Substitutions in a nanobody against a BrnT family toxin

A tryptophan in a loop is the landmark of this site on the target, a bacterial BrnT family toxin. An aspartate follows it in the chain, and hydrophobic side chains from nearby strands lie alongside. The structures and the effects on binding described here all come from computation, and none has been measured.

Target sequence: MIIDYDPNKSARNEQERGLPFTAAECFDWDGAVFSEDTRNDYPERRFIGLGKIGERVHVVCFTPITDGIRVISLRKANAREVRSYENATHE

Starting nanobody (VHH): QLQLVESGGGLVQAGGSLRLSCTASGSTFIMGWFRQGPGKEREFVASILVSSGSTYYVDSVKGRFTISRDNAKNTLYLQMNSLKSEDTAVYYCAAKTVTPDGLERHWGKGTRVTVSS

The two are predicted to dock like this:
Amino acid sequence: MIIDYDPNKSARNEQERGLPFTAAECFDWDGAVFSEDTRNDYPERRFIGLGKIGERVHVVCFTPITDGIRVISLRKANAREVRSYENATHE
Amino acid sequence: QLQLVESGGGLVQAGGSLRLSCTASGSTFIMGWFRQGPGKEREFVASILVSSGSTYYVDSVKGRFTISRDNAKNTLYLQMNSLKSEDTAVYYCAAKTVTPDGLERHWGKGTRVTVSS
Repeated sequence: MIIDYDPNKSARNEQERGLPFTAAECFDWDGAVFSEDTRNDYPERRFIGLGKIGERVHVVCFTPITDGIRVISLRKANAREVRSYENATHE
Repeated sequence: QLQLVESGGGLVQAGGSLRLSCTASGSTFIMGWFRQGPGKEREFVASILVSSGSTYYVDSVKGRFTISRDNAKNTLYLQMNSLKSEDTAVYYCAAKTVTPDGLERHWGKGTRVTVSS
């Protein structure tokens, strides 16, 4: 299964945040905490992952596709999200 | 329904080696090994991301255990060297698949590893 993304979005995210979407390959998909994003009527289902890249908690937004996932956004977690991750994982 | 079938567990002397195998019946996103020792919670051991081959290990096994995958056989391996009595556990193959509902966790039945001194 693959990790796919829009290269223009990835380049913009790298320019603005220092995070190309290839960084999702270093995300802890096994230990992350997931939830569905139902805040809007999206044309596809979206999921939010809280998990580590290295020592820092990050937030990945993604959608399932036929042969994997597509990354929609990637950023560092804020303080509230870090606390939520630590509580859910007992860190 | 994804099936995970482990093999390779057994009794081994401290300092010895053992190789675990796990065959998956379908495509996976991430695969790994967890273990549960006597009276303990199930704990993460190692994982491998199928797309890139990136690997992760718990600190206590780094340098002693190697996770790998044969894509053609859809088979996950855990090579365990320099085994210690604290490595005694039931080892579970684990995987996540992608479904329309997100990432779905799957577990094997486990294979027992006993390290004697």

Residues are numbered sequentially along each chain, without an antibody numbering scheme. The tryptophan is target W29 and the aspartate is target D30. Each design is made from the current lead and compared with it, beginning with the starting nanobody.

1. L49I and D101F together are predicted to be very harmful. In the current lead, binder L49 rests against target E25 and W29, while binder D101 forms a salt bridge with target R45. The variant cannot be placed reliably on the toxin. Phenylalanine removes the charge, and isoleucine branches closer to the backbone than leucine, so either substitution could be responsible.

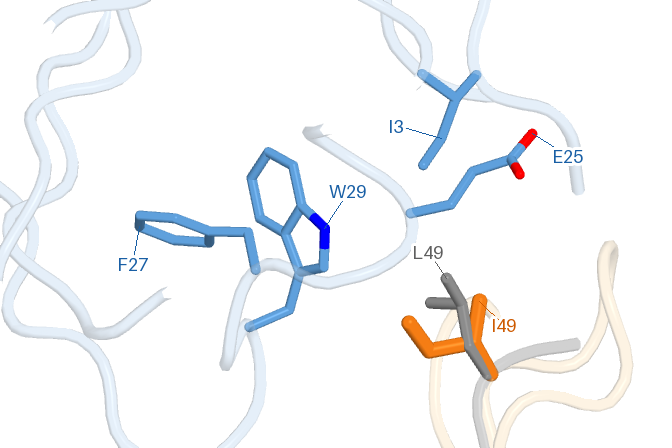
L49I laid onto the lead's pose, with the old side chain gray, the new one orange, and target I3, E25, F27 and W29 blue. Throughout, dashed lines are the polar contacts of just the one model drawn; some don't hold up in repeat predictions, and the text doesn't count them.

2. S54D is predicted to do severe harm. Binder S54 only grazes target E25, yet with aspartate there the model finds no dependable complex. Placing a carboxylate beside a glutamate may contribute, although so light a contact does not explain the size of the effect.

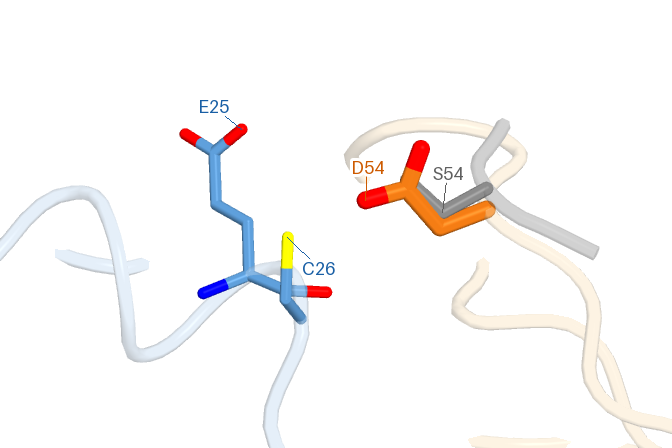
S54D beside target E25 and C26.

3. For V98N, the prediction is strongly harmful. Binder V98 nestles among target M1, P64, G68 and I69, a largely nonpolar patch, and the asparagine variant has no convincing binding mode. An amide buried here would probably give up its water without finding hydrogen-bond partners in return.

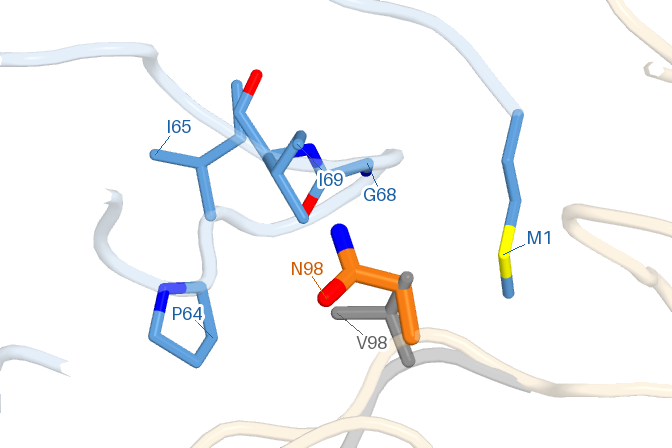
V98N laid onto the lead's pose, among target M1, P64, G68 and I69.

4. S54R is predicted to be very harmful. Arginine could in principle pair with target E25, which the serine brushes, but no reliable complex emerges. Since both charges fare badly, repulsion alone cannot be the explanation. Binder position 54 may instead prefer a small, uncharged residue.

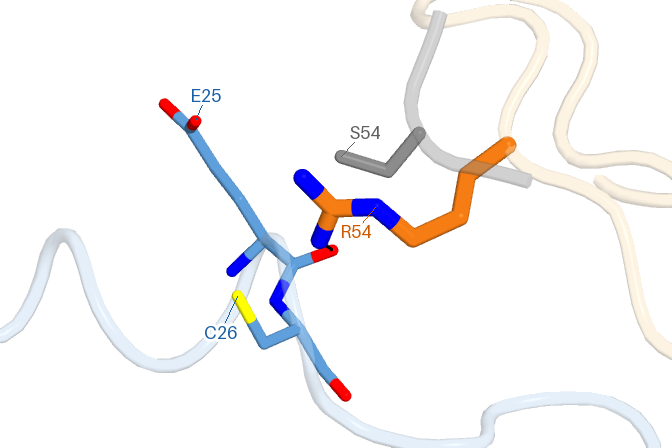
S54R beside target E25 and C26.

5. K96R is predicted to be helpful, and this design becomes the current lead. Like the lysine, binder R96 hydrogen-bonds to the backbone of target W29 and D30, but it leans on target F34 where the lysine leaned on D30. The longer side chain, with its flat guanidinium group, seems able to hold the loop while reaching the aromatic ring.

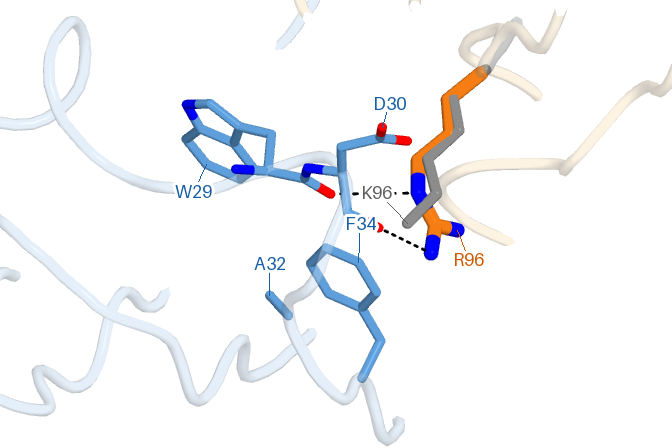
K96R with target W29, D30, A32 and F34.

6. With L103F, the predicted effect is severely harmful. Binder L103 fits against the target aromatics W29, F34 and F62. Phenylalanine keeps these neighbors and also reaches target I69, so lost contacts are not the cause. A larger, rigid ring may crowd the pocket: touching more of the target need not mean fitting it better.

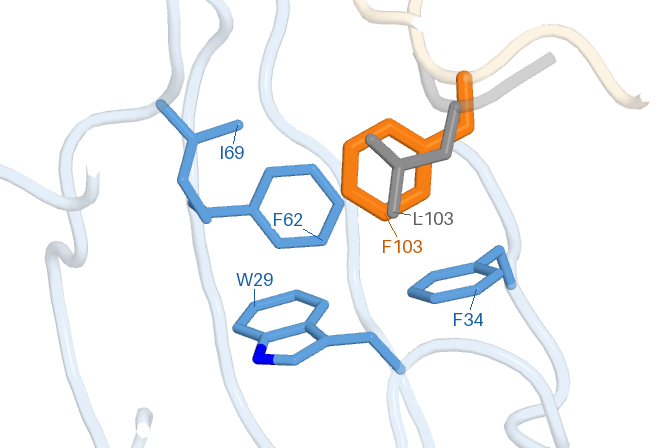
L103F among target W29, F34, F62 and I69.

7. R96L comes out as strongly harmful in the prediction. Binder R96 hydrogen-bonds to the backbone of target W29 and D30 and lies against target F34, whereas the leucine variant has no trustworthy placement. Lysine and arginine both offer a long, charged hydrogen-bond donor, which a hydrophobic side chain apparently cannot replace.

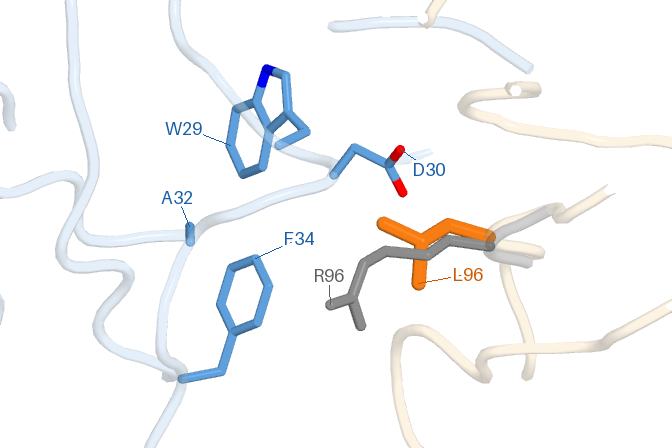
R96L laid onto the lead's pose, near target W29, D30, A32 and F34.

8. S27R is predicted to be harmless but brings no gain, so the current lead keeps its serine. Binder R27 retains the contact with target M1 and adds a salt bridge to target D67. That pair may be too exposed to count for much, since water competes well for surface charges.

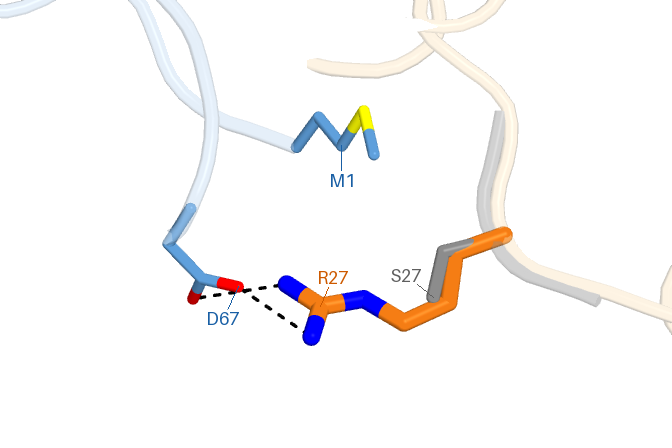
S27R with target M1 and D67.

9. Combining T28Q with S52G is predicted to be very harmful. Binder T28 has only a glancing contact with target M1, and binder S52 sits against target E25. After the substitutions, the arrangement of the complex is uncertain. Glycine removes a side chain and may loosen its loop, but its effect cannot be separated from that of the glutamine.

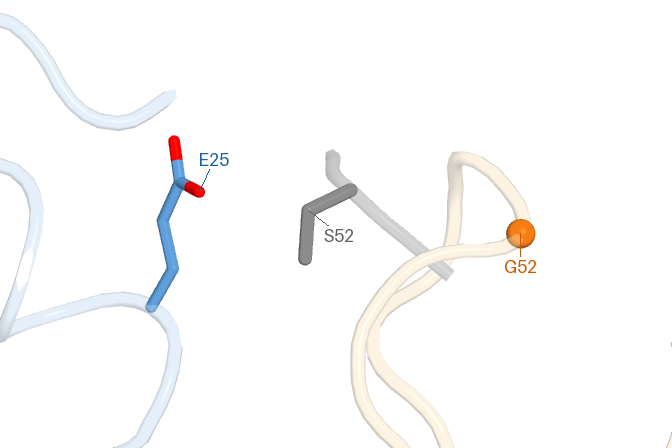
S52G laid onto the lead's pose, next to target E25.

10. R96L paired with D101S is predicted to do great harm. The pair removes the binder side chains that hydrogen-bond to the backbone of target W29 and D30 and form the salt bridge with target R45, and no credible complex remains. R96L is very damaging by itself, so this design says little about D101S.

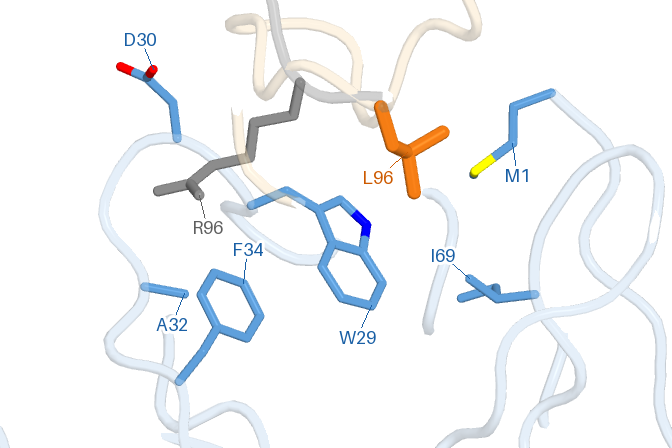
R96L with target M1, W29, D30, A32, F34 and I69.

11. The prediction for S51W is severely harmful. Binder S51 lies just within reach of target M1, I2 and I3, at the start of the toxin chain. With tryptophan, the model cannot settle on a binding mode. Although those neighbors are hydrophobic, there is probably too little room for an indole ring.

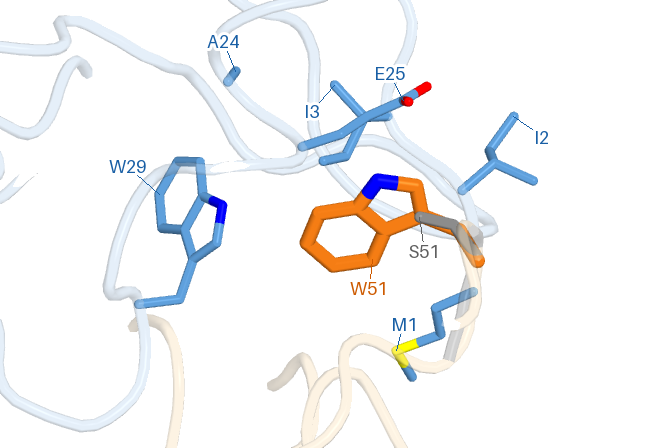
S51W laid onto the lead's pose, near target M1, I2, I3, E25 and W29.

12. R105L is predicted to be strongly harmful. Binder R105 engages target D30 through both a salt bridge to its side chain and a hydrogen bond to its backbone. A leucine side chain can make neither, which plausibly explains why the variant has no dependable position on the toxin.

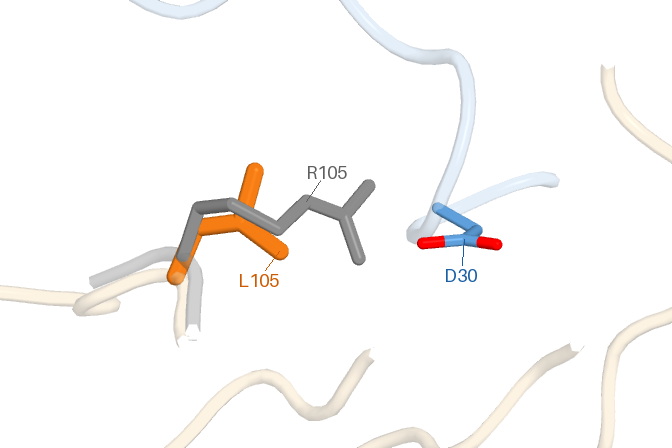
R105L laid onto the lead's pose, beside target D30.

13. I30T is predicted to be helpful and joins R96 in the current lead. Binder T30 touches target W29 and D30 as the isoleucine does, and adds a hydrogen bond to D30. Threonine keeps the branched shape while offering a hydroxyl, likely a better neighbor for an aspartate. Nearby, binder R96 gains contact with target D30 and a hydrogen bond to the backbone of target A32, while the binder's own F34 loses contact with D30.

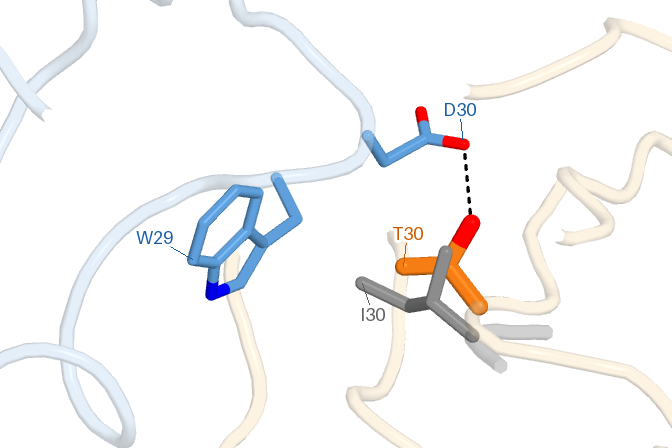
I30T with target W29 and D30.

14. Together, S54P and R96K are predicted to be harmful. In the current lead, binder S54 hydrogen-bonds to the backbone of target E25, which proline merely skims. Binder K96 keeps the bonds to the backbone of target W29 and D30 but no longer reaches target A32 or F34. Binder Y56 also loses a hydrogen bond to the backbone of target F27. Either substitution, or both, may account for the decline.

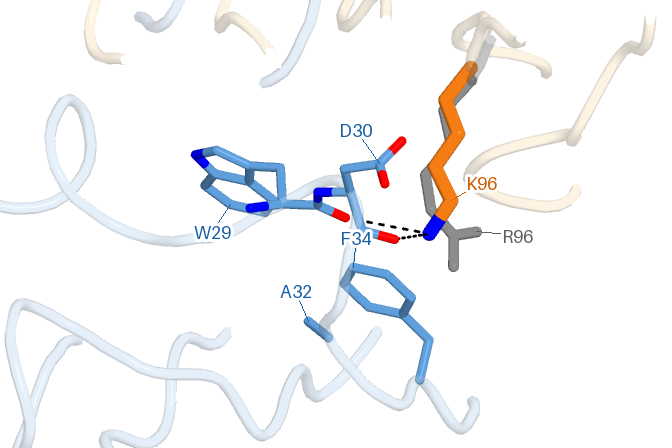
R96K with target W29, D30, A32 and F34.

15. L49M with L103M is harmless in the prediction, about level with the current lead, and is not carried forward. Binder M49 stays against target W29 while trading E25 for I3, and binder M103 meets target W29, F34 and F62 just as leucine does. Binder V98 loses touch with target G68. Flexible, nonpolar methionine can presumably adapt to the spaces that leucine fills.

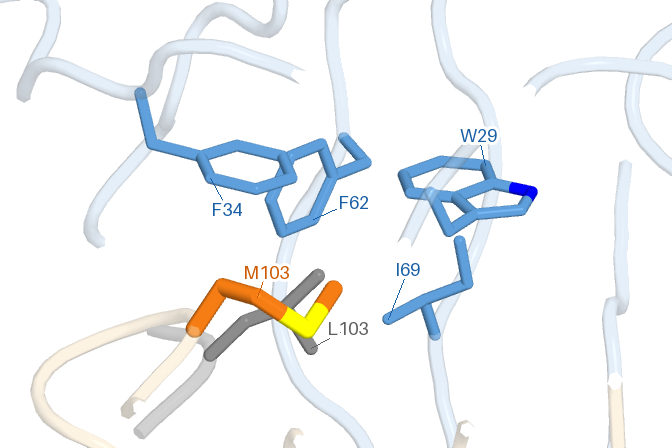
L103M among target W29, F34, F62 and I69.

16. T30R is predicted to be very harmful. Binder T30 sits against target W29 and hydrogen-bonds to D30, and with arginine the nanobody cannot be positioned with confidence. Opposite charges might seem a good match, but binder R96 and R105 already surround that aspartate. Another arginine probably brings too much bulk and positive charge.

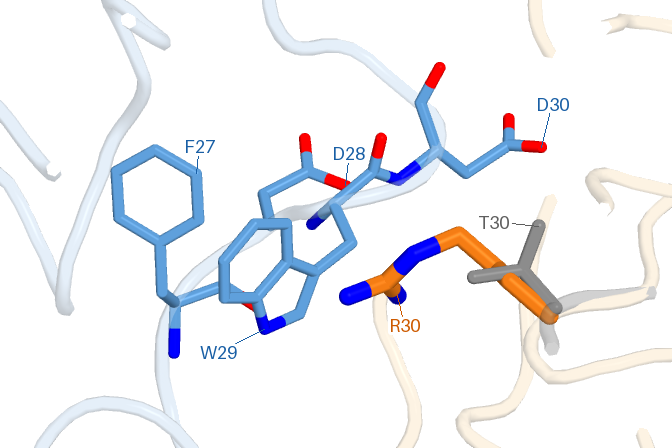
T30R laid onto the lead's pose, near target F27, D28, W29 and D30.

17. For L49R combined with R96K, the predicted harm is large. Binder L49 lies against target E25 and W29, and binder R96 bonds to the backbone of target W29, D30 and A32. The variant gives no reliable complex. Earlier designs with K96 keep a modelled interface, so suspicion falls on the charge introduced beside the tryptophan, though L49R is not tested alone.

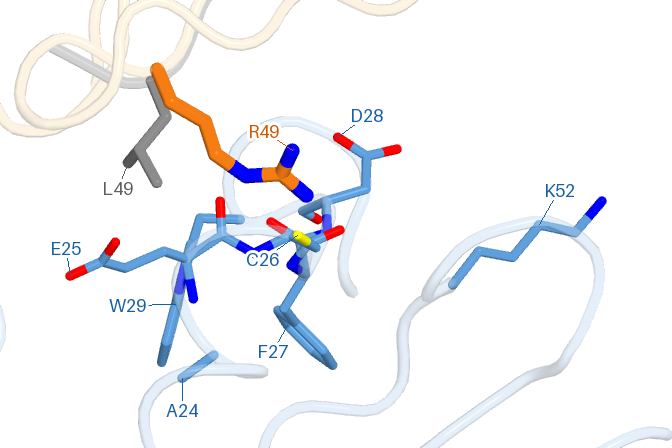
L49R laid onto the lead's pose, near target A24 through W29 and K52.

18. S52Y and Y56L together are predicted to be helpful, and both enter the current lead. Binder Y52 gives up the serine's hydrogen bond to the backbone of target E25 but still touches that residue, spreads over target I2 and I3, and hydrogen-bonds to the I3 backbone. Binder L56 stays against target D28, without the old tyrosine's bonds to the backbone of target C26 and F27. Binder S51 gains a hydrogen bond to the backbone of target M1. Broader contact with the toxin's N-terminus may outweigh the lost bonds, but the credit belongs to the pair.

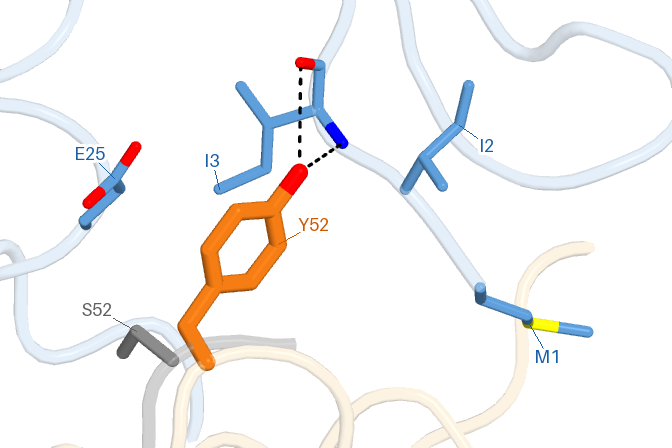
S52Y with target M1, I2, I3 and E25.

Design 18 is the best overall. It carries I30T, S52Y, Y56L and K96R, has a confidently modelled interface, and is predicted to be far better than the starting nanobody.

Final sequence: QLQLVESGGGLVQAGGSLRLSCTASGSTFTMGWFRQGPGKEREFVASILVSYGSTLYVDSVKGRFTISRDNAKNTLYLQMNSLKSEDTAVYYCAARTVTPDGLERHWGKGTRVTVSS

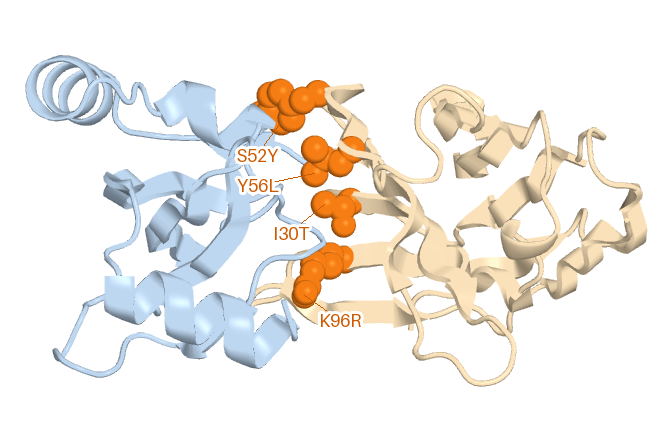
The whole final complex, with the target pale blue, the binder pale orange, and the side chains changed by I30T, S52Y, Y56L and K96R as orange spheres.

The predictions favor a binder that supplies hydrogen-bond donors to the target loop around D30. Arginine serves better than lysine at binder position 96, arginine at 105 pairs with the aspartate, and a compact threonine suits position 30. Leucine at 96 or 105 and arginine at 30 are strongly disfavored.

Around target W29 and its hydrophobic neighbors, they favor nonpolar side chains of moderate size: valine at binder position 98 and leucine at 49 and 103, where a pair of methionines is also tolerated. Asparagine at 98 and phenylalanine at 103 are best avoided. Binder F29 lies on the same surface and binder D101 pairs with target R45, but no design isolates the contribution of either.

Near the target's N-terminus and E25, the predictions favor binder Y52 together with L56, while positions 51 and 54 are best left as small serines, avoiding bulk at 51 and either charge at 54.